The target is a bacterial DUF1018 domain-containing protein.

Target sequence: MTVKQKAYKKSLIQQVHVSQKYQEYYKENKEDYRSKLQEHFGESSSKDMNIEQLLVLEKWLNYDLPDLPIIKDRSKDATEAQITLIHQLWDRYAKDTSQKALRAFIAKITKNTYLHLDKLSKADATKCILALKNTLKEL

Starting minibinder sequence: NLFAAFARVLYNSGRDAGVPDEENDRLLRSFILTQARVEADHAEGKISDEEAREQLRELLEINAVVVEFQGKGAEEARALLAEFDN

This is the structural model for those sequences.
């Protein structure tokens, strides 16, 4: 992300936070705000959103429209490398290498249930990799 | 904001014309999402200033035609498109 893109993203976050709807309600109702961001964008904070998502959020808050589109950022999904590494670490760590056992482990670590590993977020994939690496380090 | 005013004209047009709420909401969501994508592509350097302007104009024009077909708000939609052209 370039310096211009970083500055633009920061400007969008500022526009979100100075909006009337944010100032009058969501500033004091942060749990509702986080729930909205998670439902519509798959993120718990505007700081983690990309430019397209922030533009949608800014428009919703400033256009005062009745409905917020559901748009989740696919660029926040785990990379093939992360998923491969999870599988490689799991094969070295687990006595039961079944996919059911792997999904149960992922749910324990991330507090999220995934039916398919290619749907992991980058953040949750990182948590899983760190947890598995720490287990292997102790071996 | 010109696009905010247009979005209101678009939504009110469908509501006044009796478009079912689900269809009207879908049209509004498509407008908002398309605008955001063009603006993001521009901010990310994927399209030029002129390409972004052309795509935003096309978004307004397509939806102005929709408003005309619905028969409510066409004058307001065309006024906003004319304002964009200036």
């Amino acid at each position: 992300m370039t310096v211009k893109q970083k500055a633009y993203k920061k400007s969008l976050i500022q526009q979100v936070h100075v909006s009337q709807k944010y100032q009058e309600y969501y500033k004091e109702n942060k749990e509702d705000y986080r729930s909205k961001l998670q439902e519509h964008f798959g993120e718990s904070s505007s700081k983690d959103m990309n430019i397209e998502q922030l533009l949608v959020l800014e428009k919703w808050l400033n256009y005062d429209l009745p409905d917020l589109p559901i748009i989740k950022d696919r660029s926040k999904d785990a990379t093939e490398a992360q998923i491969t590494l999870i599988h490689q670490l799991w094969d070295r760590y687990a006595k039961d290498t079944s996919q059911k056992a792997l999904r149960a482990f992922i749910a324990k670590i991330t507090k999220n249930t995934y039916l398919h590993l290619d749907k992991l977020s980058k953040a949750d994939a990182t948590k899983c990799i760190l947890a598995l690496k720490n287990t292997l380090k102790e071996l | 904001n010109l696009f905010a005013a247009f979005a209101r004209v678009l939504y009110n047009s469908g509501r006044d014309a009796g478009v079912p709420d689900e269809e009207n909401d879908r049209l509004l969501r498509s407008f908002i999402l398309t605008q955001a994508r063009v603006e993001a592509d521009h901010a990310e350097g994927k399209i030029s200033d002129e390409e972004a302007r052309e795509q935003l104009r096309e978004l307004l024009e397509i939806n102005a035609v929709v408003v005309e077909f619905q028969g409510k708000g066409a004058e307001e939609a065309r006024a906003l498109l004319a304002e964009f052209d200036n």

All structures here are computed models of the binder with its target, and all binding outcomes are predictions drawn from them, not measurements.

## Round 1: A36->Y

Relative to the starting design, A36->Y is predicted to bind far worse. On the binder's helix 2, A36 lies against target L55 and V56. The variant cannot be placed reliably, which suggests there is no room for a tyrosine ring. The starting binder remains the working design.

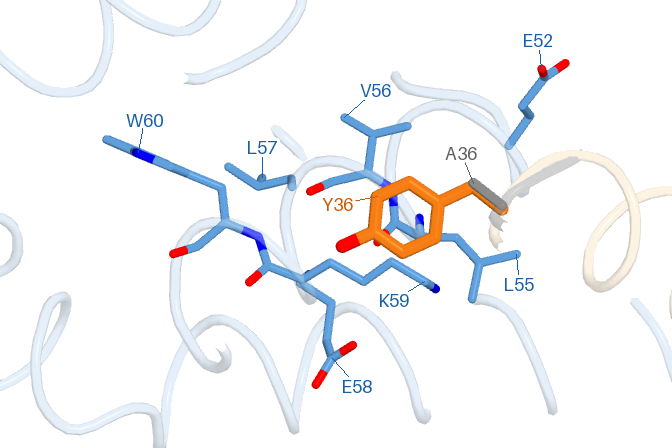
A36->Y overlaid on the earlier pose near target L55, V56 and K59, with the old side chain gray, the new one orange and target residues blue. In every panel, a dashed line is a polar contact in that particular model; the text counts only contacts that most of the models share.

## Round 2: A7->W + E39->W

The affinity of A7->W + E39->W is estimated to be far below the working design's. Binder A7, on helix 1, touches target Y63, while E39, on helix 2, meets target L55 and forms a salt bridge with K59. With both tryptophans, the model finds no dependable binding mode. Added bulk or lost charge could be responsible, and neither replacement is kept.

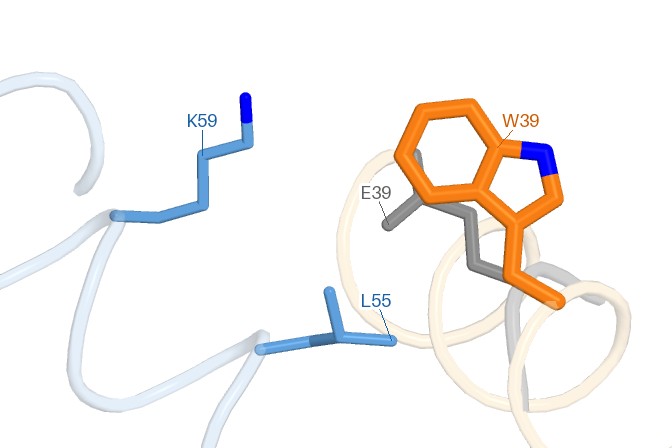
E39->W beside target L55 and K59.

## Round 3: A5->R + I32->P

The binder with A5->R + I32->P is a much weaker predicted hit than the working design. Binder A5 has no consistent target contact, but I32 nestles against target K59, Y63 and L65. The variant's placement is uncertain, and it is dropped. Proline may disrupt helix 2 as well as this packing, though its effect is not isolated.

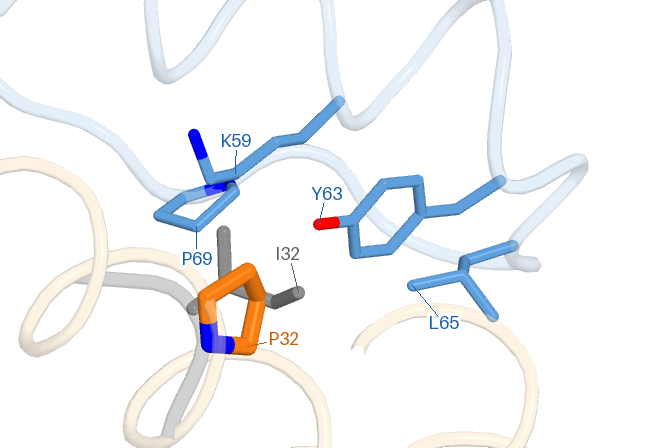
I32->P overlaid on the earlier pose, with target K59, Y63, L65 and P69.

## Round 4: R8->W + A40->K + A43->Y

The R8->W + A40->K + A43->Y variant is expected to bind worse and is not kept. Binder W8 preserves arginine's hydrogen bond to the backbone of target Y63 and adds contact with D64 and L65. Binder K40 touches target E52, as alanine does. Binder Y43 stays against target Y8 and gains a hydrogen bond to the backbone of K4. These added contacts do not explain the decline.

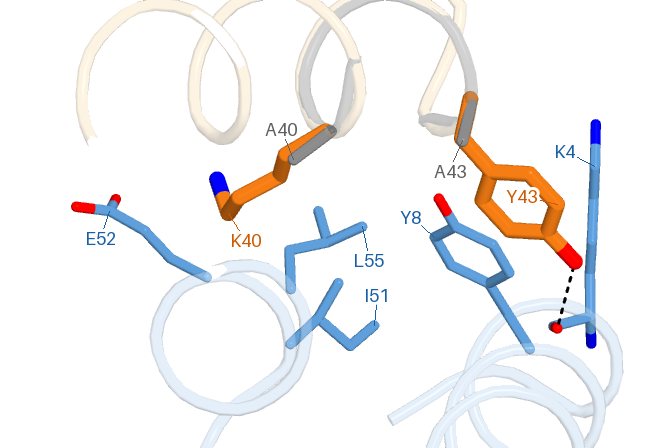
A43->Y and A40->K near target K4, Y8 and E52, with the old binder overlaid on the new pose.

## Round 5: T34->E + Q70->R

The predicted change in binding for T34->E + Q70->R is an increase. Neither original residue holds a steady contact. On helix 2, the new E34 meets target T79 and forms a salt bridge with K122, while R70, on helix 3, only grazes target Q88. Binder I62 also gains target A81 and L85, although binder R37 comes near the like charge of K122. The broader interface may explain the gain, and both replacements enter the working design.

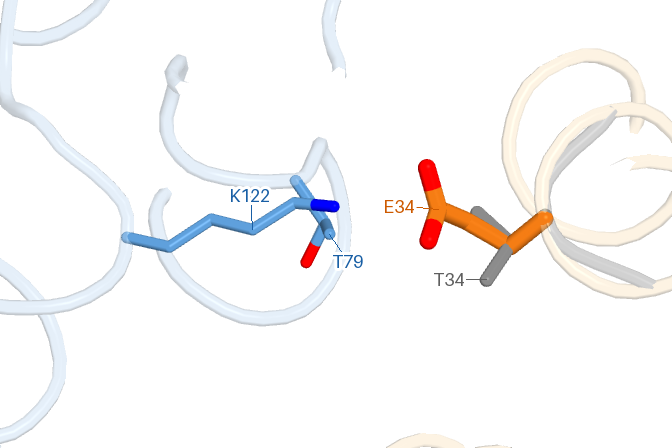
T34->E near target T79 and K122, with the old binder overlaid on the new pose.

## Round 6: R29->S

Relative to the working design, R29->S is predicted to bind better. Either side chain at this helix 2 position rests on target P69, so the contacts give no clear reason. A short serine may cost less to hold in place than a long, flexible arginine. S29 is carried forward.

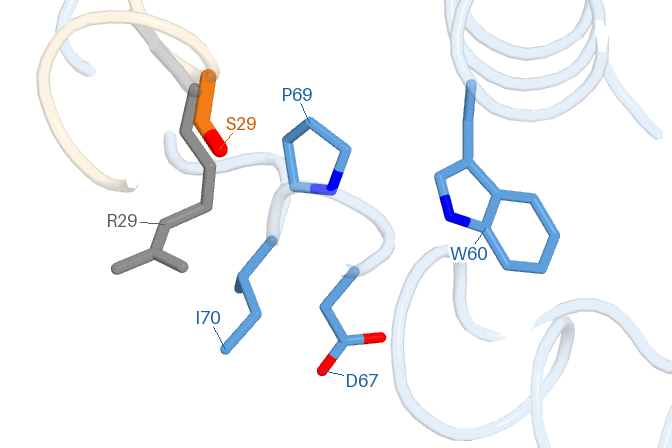
R29->S with target W60, D67, P69 and I70.

## Round 7: S29->R + S30->D + L33->R

Estimated affinity for S29->R + S30->D + L33->R is much lower than for the working design. Binder position 29 still touches target P69, but the previous round's replacement is undone. Binder D30 keeps serine's contact with target E80 and hydrogen-bonds to its backbone, while bringing negative charges together. Binder L33 meets target P69 and I71, whereas R33 retains only I71. Each change could contribute, and none is kept.

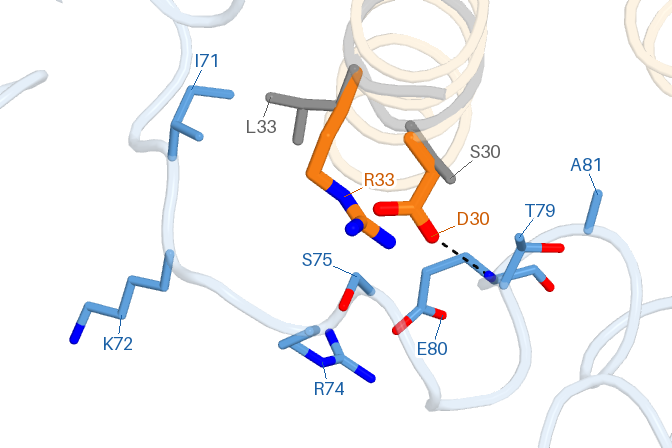
L33->R and S30->D with target I71, R74 and E80.

## Round 8: E39->M

The E39->M variant is modelled as binding far worse. Methionine preserves the contact with target L55 but cannot form glutamate's salt bridge with K59. Binder A4 and A7 also lose target Y63. This single replacement suggests that nonpolar contact alone is insufficient here, and E39 stays.

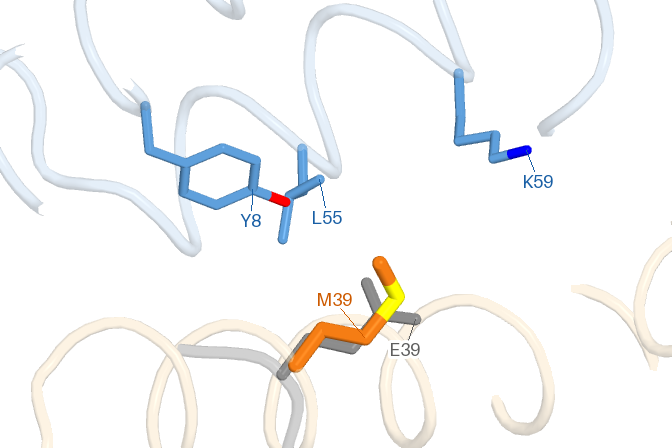
E39->M beside target Y8, L55 and K59.

## Round 9: S29->V + S30->K + Q35->W

With S29->V + S30->K + Q35->W, the binder is a far weaker predicted hit. Binder V29 reaches target I71 as well as P69, but K30 loses serine's contact with target E80. Binder Q35 lies along target K59 and hydrogen-bonds to Y63, whereas W35 merely brushes K59. The whole binder shifts, and its R26 loses a salt bridge with target E80. No single cause can be identified, and the working design stands.

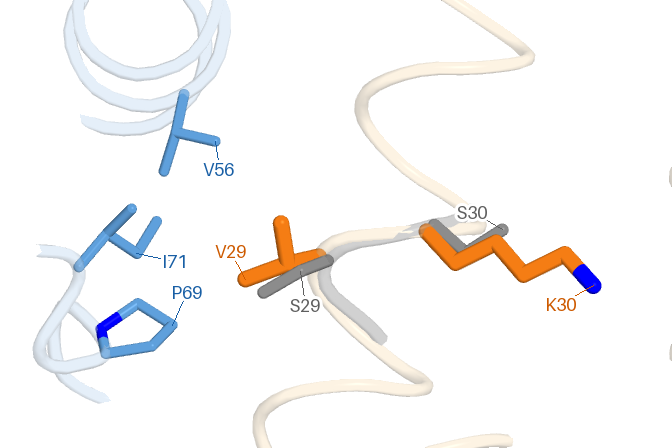
S29->V and S30->K with target V56, P69 and I71, the old binder overlaid on the new pose.

## Round 10: E23->R + V65->E + F69->N

For E23->R + V65->E + F69->N, computed binding increases. Binder position 23 makes no lasting contact before or after. On helix 3, E65 keeps valine's contact with target L85 and adds a salt bridge with K133. Binder F69 lies against target L85, Q88, L89 and R92, while the smaller N69 touches Q88 and hydrogen-bonds to R92.

The new polar pairings may outweigh the lost aromatic packing, even though binder E34 also gives up its salt bridge with target K122. All three replacements join the working design.

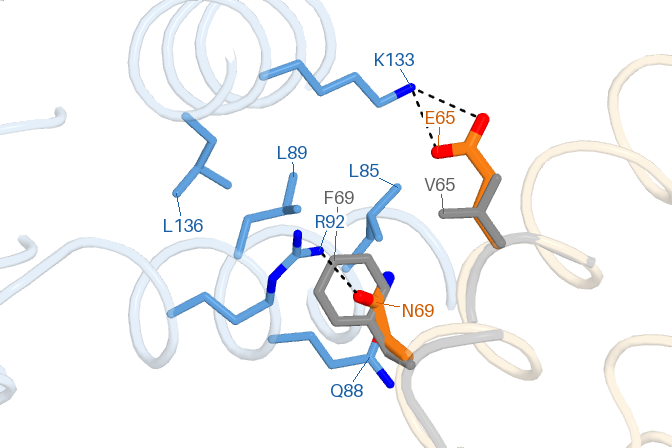
F69->N and V65->E with target L85, Q88, R92 and K133.

## Round 11: A36->N + V66->I

Compared with the working design, A36->N + V66->I is predicted to bind far worse and is dropped. Binder N36 extends alanine's contact with target L55 to V56 and K59. Binder I66 keeps target T84 and the backbone hydrogen bond to Q88, and adds A81. However, binder A4, L28 and S29 lose contacts, so the larger side chains may prevent the rest of the binder from seating.

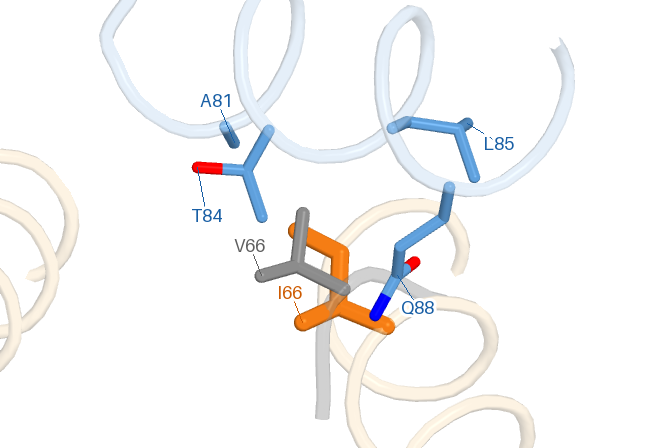
V66->I with target A81, T84, L85 and Q88.

## Round 12: E44->L

The affinity of E44->L is estimated to be close to the working design's. Near the end of helix 2, binder E44 only skims target Q5 and I51. Leucine sits more firmly against Q5, with a backbone hydrogen bond that needs no particular side chain. The position appears tolerant, and E44 stays.

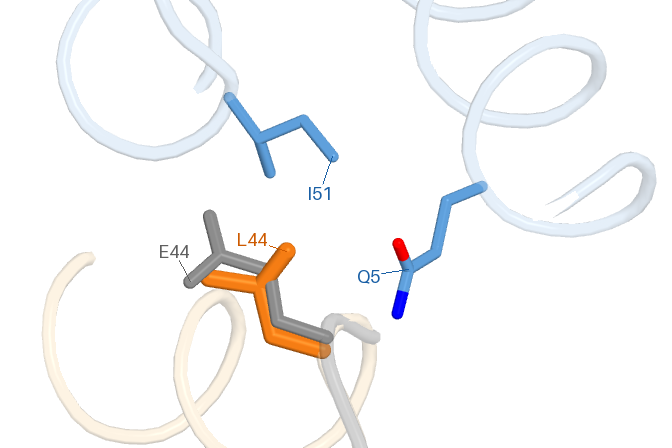
E44->L beside target Q5 and I51.

## Round 13: E39->V + E65->Q

The binder carrying E39->V + E65->Q is a much weaker predicted hit. Binder V39 still touches target L55 but loses the salt bridge with K59. Binder Q65 loses both target L85 and the salt bridge with K133. The result fits a need for charge at position 39, as in round 8, although the share due to position 65 is unknown. Both glutamates are retained.

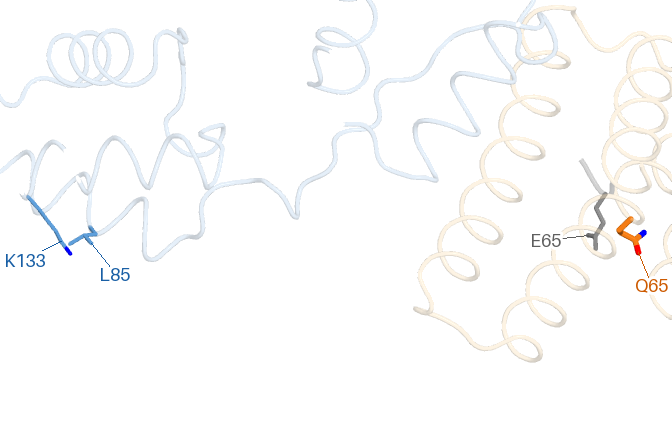
E65->Q beside target L85 and K133.

## Round 14: L27->V + Q35->Y

The L27->V + Q35->Y variant is expected to bind far worse and is set aside. On helix 2, binder L27 rests against target E80 and A81, while the shorter valine scarcely reaches E80 and T84. Binder Y35 loses glutamine's contact with target K59 and its hydrogen bond to Y63. As in round 9, an aromatic ring may fit poorly at position 35, but neither round tests it alone.

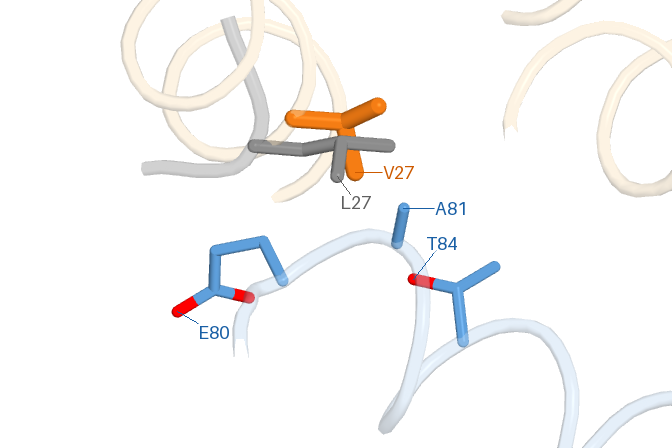
L27->V with target E80, A81 and T84.

## Round 15: L28->V

The computed effect of L28->V is a large decrease in binding. Binder L28, on helix 2, contacts target loop residues L65 and P66, whereas valine holds neither. Binder A4 and I32 also lose target Y63. Both side chains are hydrophobic, so leucine's longer reach or better fit to a helix probably matters. L28 stays.

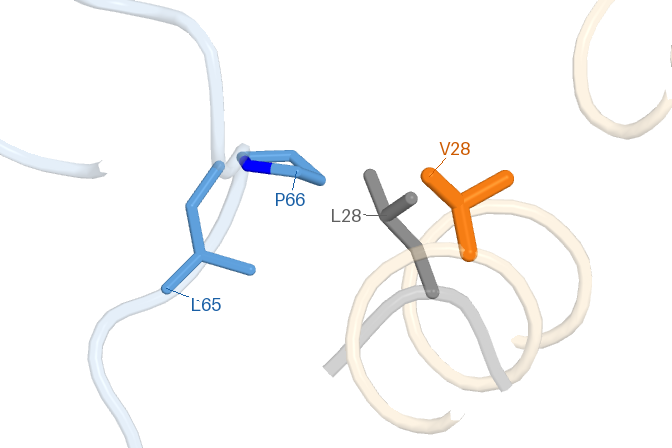
L28->V beside target L65 and P66.

## Round 16: V66->T

Relative to the working design, V66->T is predicted to bind far worse. Binder V66 sits against target T84 and makes a backbone hydrogen bond to Q88. Threonine loses that bond and makes only glancing contact with target A81, T84 and Q88. Since the side chains are similar in shape, the site seems to prefer a methyl to a hydroxyl. Binder E34 regains its salt bridge with target K122 without making up the loss, and V66 stays.

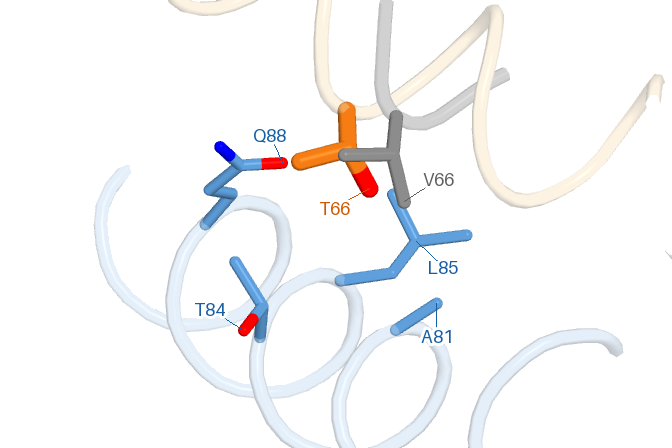
V66->T with target A81, T84, L85 and Q88.

## Round 17: L27->F + L33->F + E34->Y

The estimated affinity of L27->F + L33->F + E34->Y is far below the working design's. Beforehand, binder L27 meets target E80 and A81, binder L33 fits among target V56, P69, I70 and I71, and binder E34 grazes target T79. The variant has no trustworthy placement and is dropped. Together, the aromatic rings may crowd helix 2 away from the target.

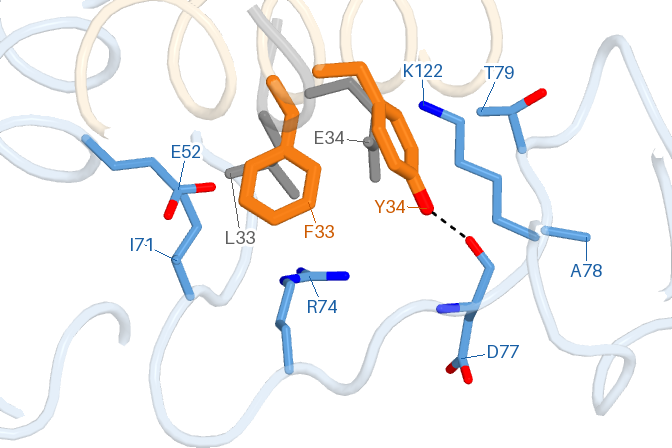
L33->F and E34->Y with target I71, R74, T79 and K122.

## Round 18: L33->R + N69->E

The binder with L33->R + N69->E is a far weaker predicted hit and is not kept. Arginine puts a charge where binder L33 meets nonpolar target residues, and glutamate replaces the asparagine that touches target Q88 and hydrogen-bonds to R92. The modelled complex is too uncertain to show new contacts. Round 7 also casts suspicion on R33, though both rounds include other replacements.

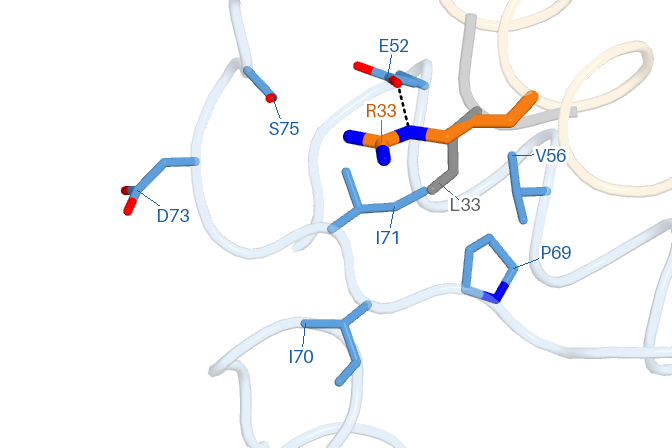
L33->R with target V56, P69, I70 and I71.

## The resulting design

The best design overall is the working design from round 10, carrying E23->R + R29->S + T34->E + V65->E + F69->N + Q70->R. It is predicted to bind far better than the start, and its interface is modelled with confidence.

Final sequence: NLFAAFARVLYNSGRDAGVPDERNDRLLSSFILEQARVEADHAEGKISDEEAREQLRELLEINAEVVENRGKGAEEARALLAEFDN

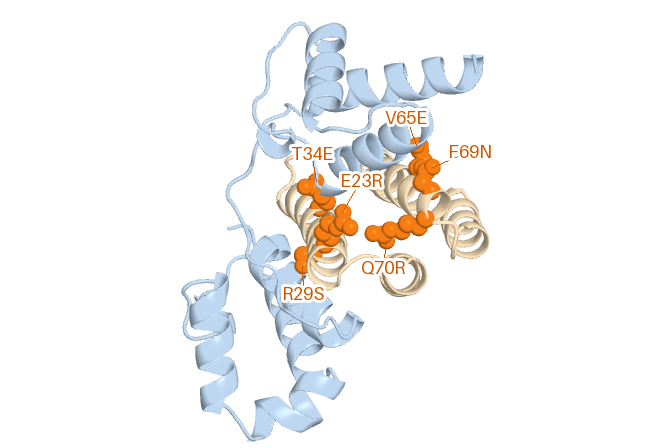
The whole final complex, with the target pale blue, the binder pale orange and side chains that differ from the start as orange spheres.

## What the target wants from a binder

The predictions favor an aliphatic core on helix 2, with binder L28 against target L65 and P66, binder I32 against target K59, Y63, L65 and P69, and binder L33 among target V56, P69, I70 and I71. Small residues appear to suit the neighboring binder positions: alanine at 36 and serine at 29. Helix 1 adds F3, A4 and A7 around target Y63.

Among polar contacts, the best support is for glutamate at binder position 39, paired with target K59. Binder Q35, hydrogen-bonded to target Y63, also looks worth keeping. The final model has further salt bridges from binder R26, R37 and D41 to target E80, E52 and R74, respectively, but these positions are untested.

On helix 3, the predictions favor nonpolar valine at 66 against target T84, with binder I62 beside target A81 and L85. They also favor binder E65 and N69 facing target K133 and R92, though that evidence comes from combined replacements.

The predictions argue against a bulky ring at binder position 36, a shorter side chain at 28, a neutral one at 39 and a hydroxyl at 66. Proline at 32, arginine or phenylalanine at 33 and aromatics at 35 also look unfavorable, although none is tested alone. Extra local contacts are no guarantee of better predicted binding, particularly when contacts are lost elsewhere.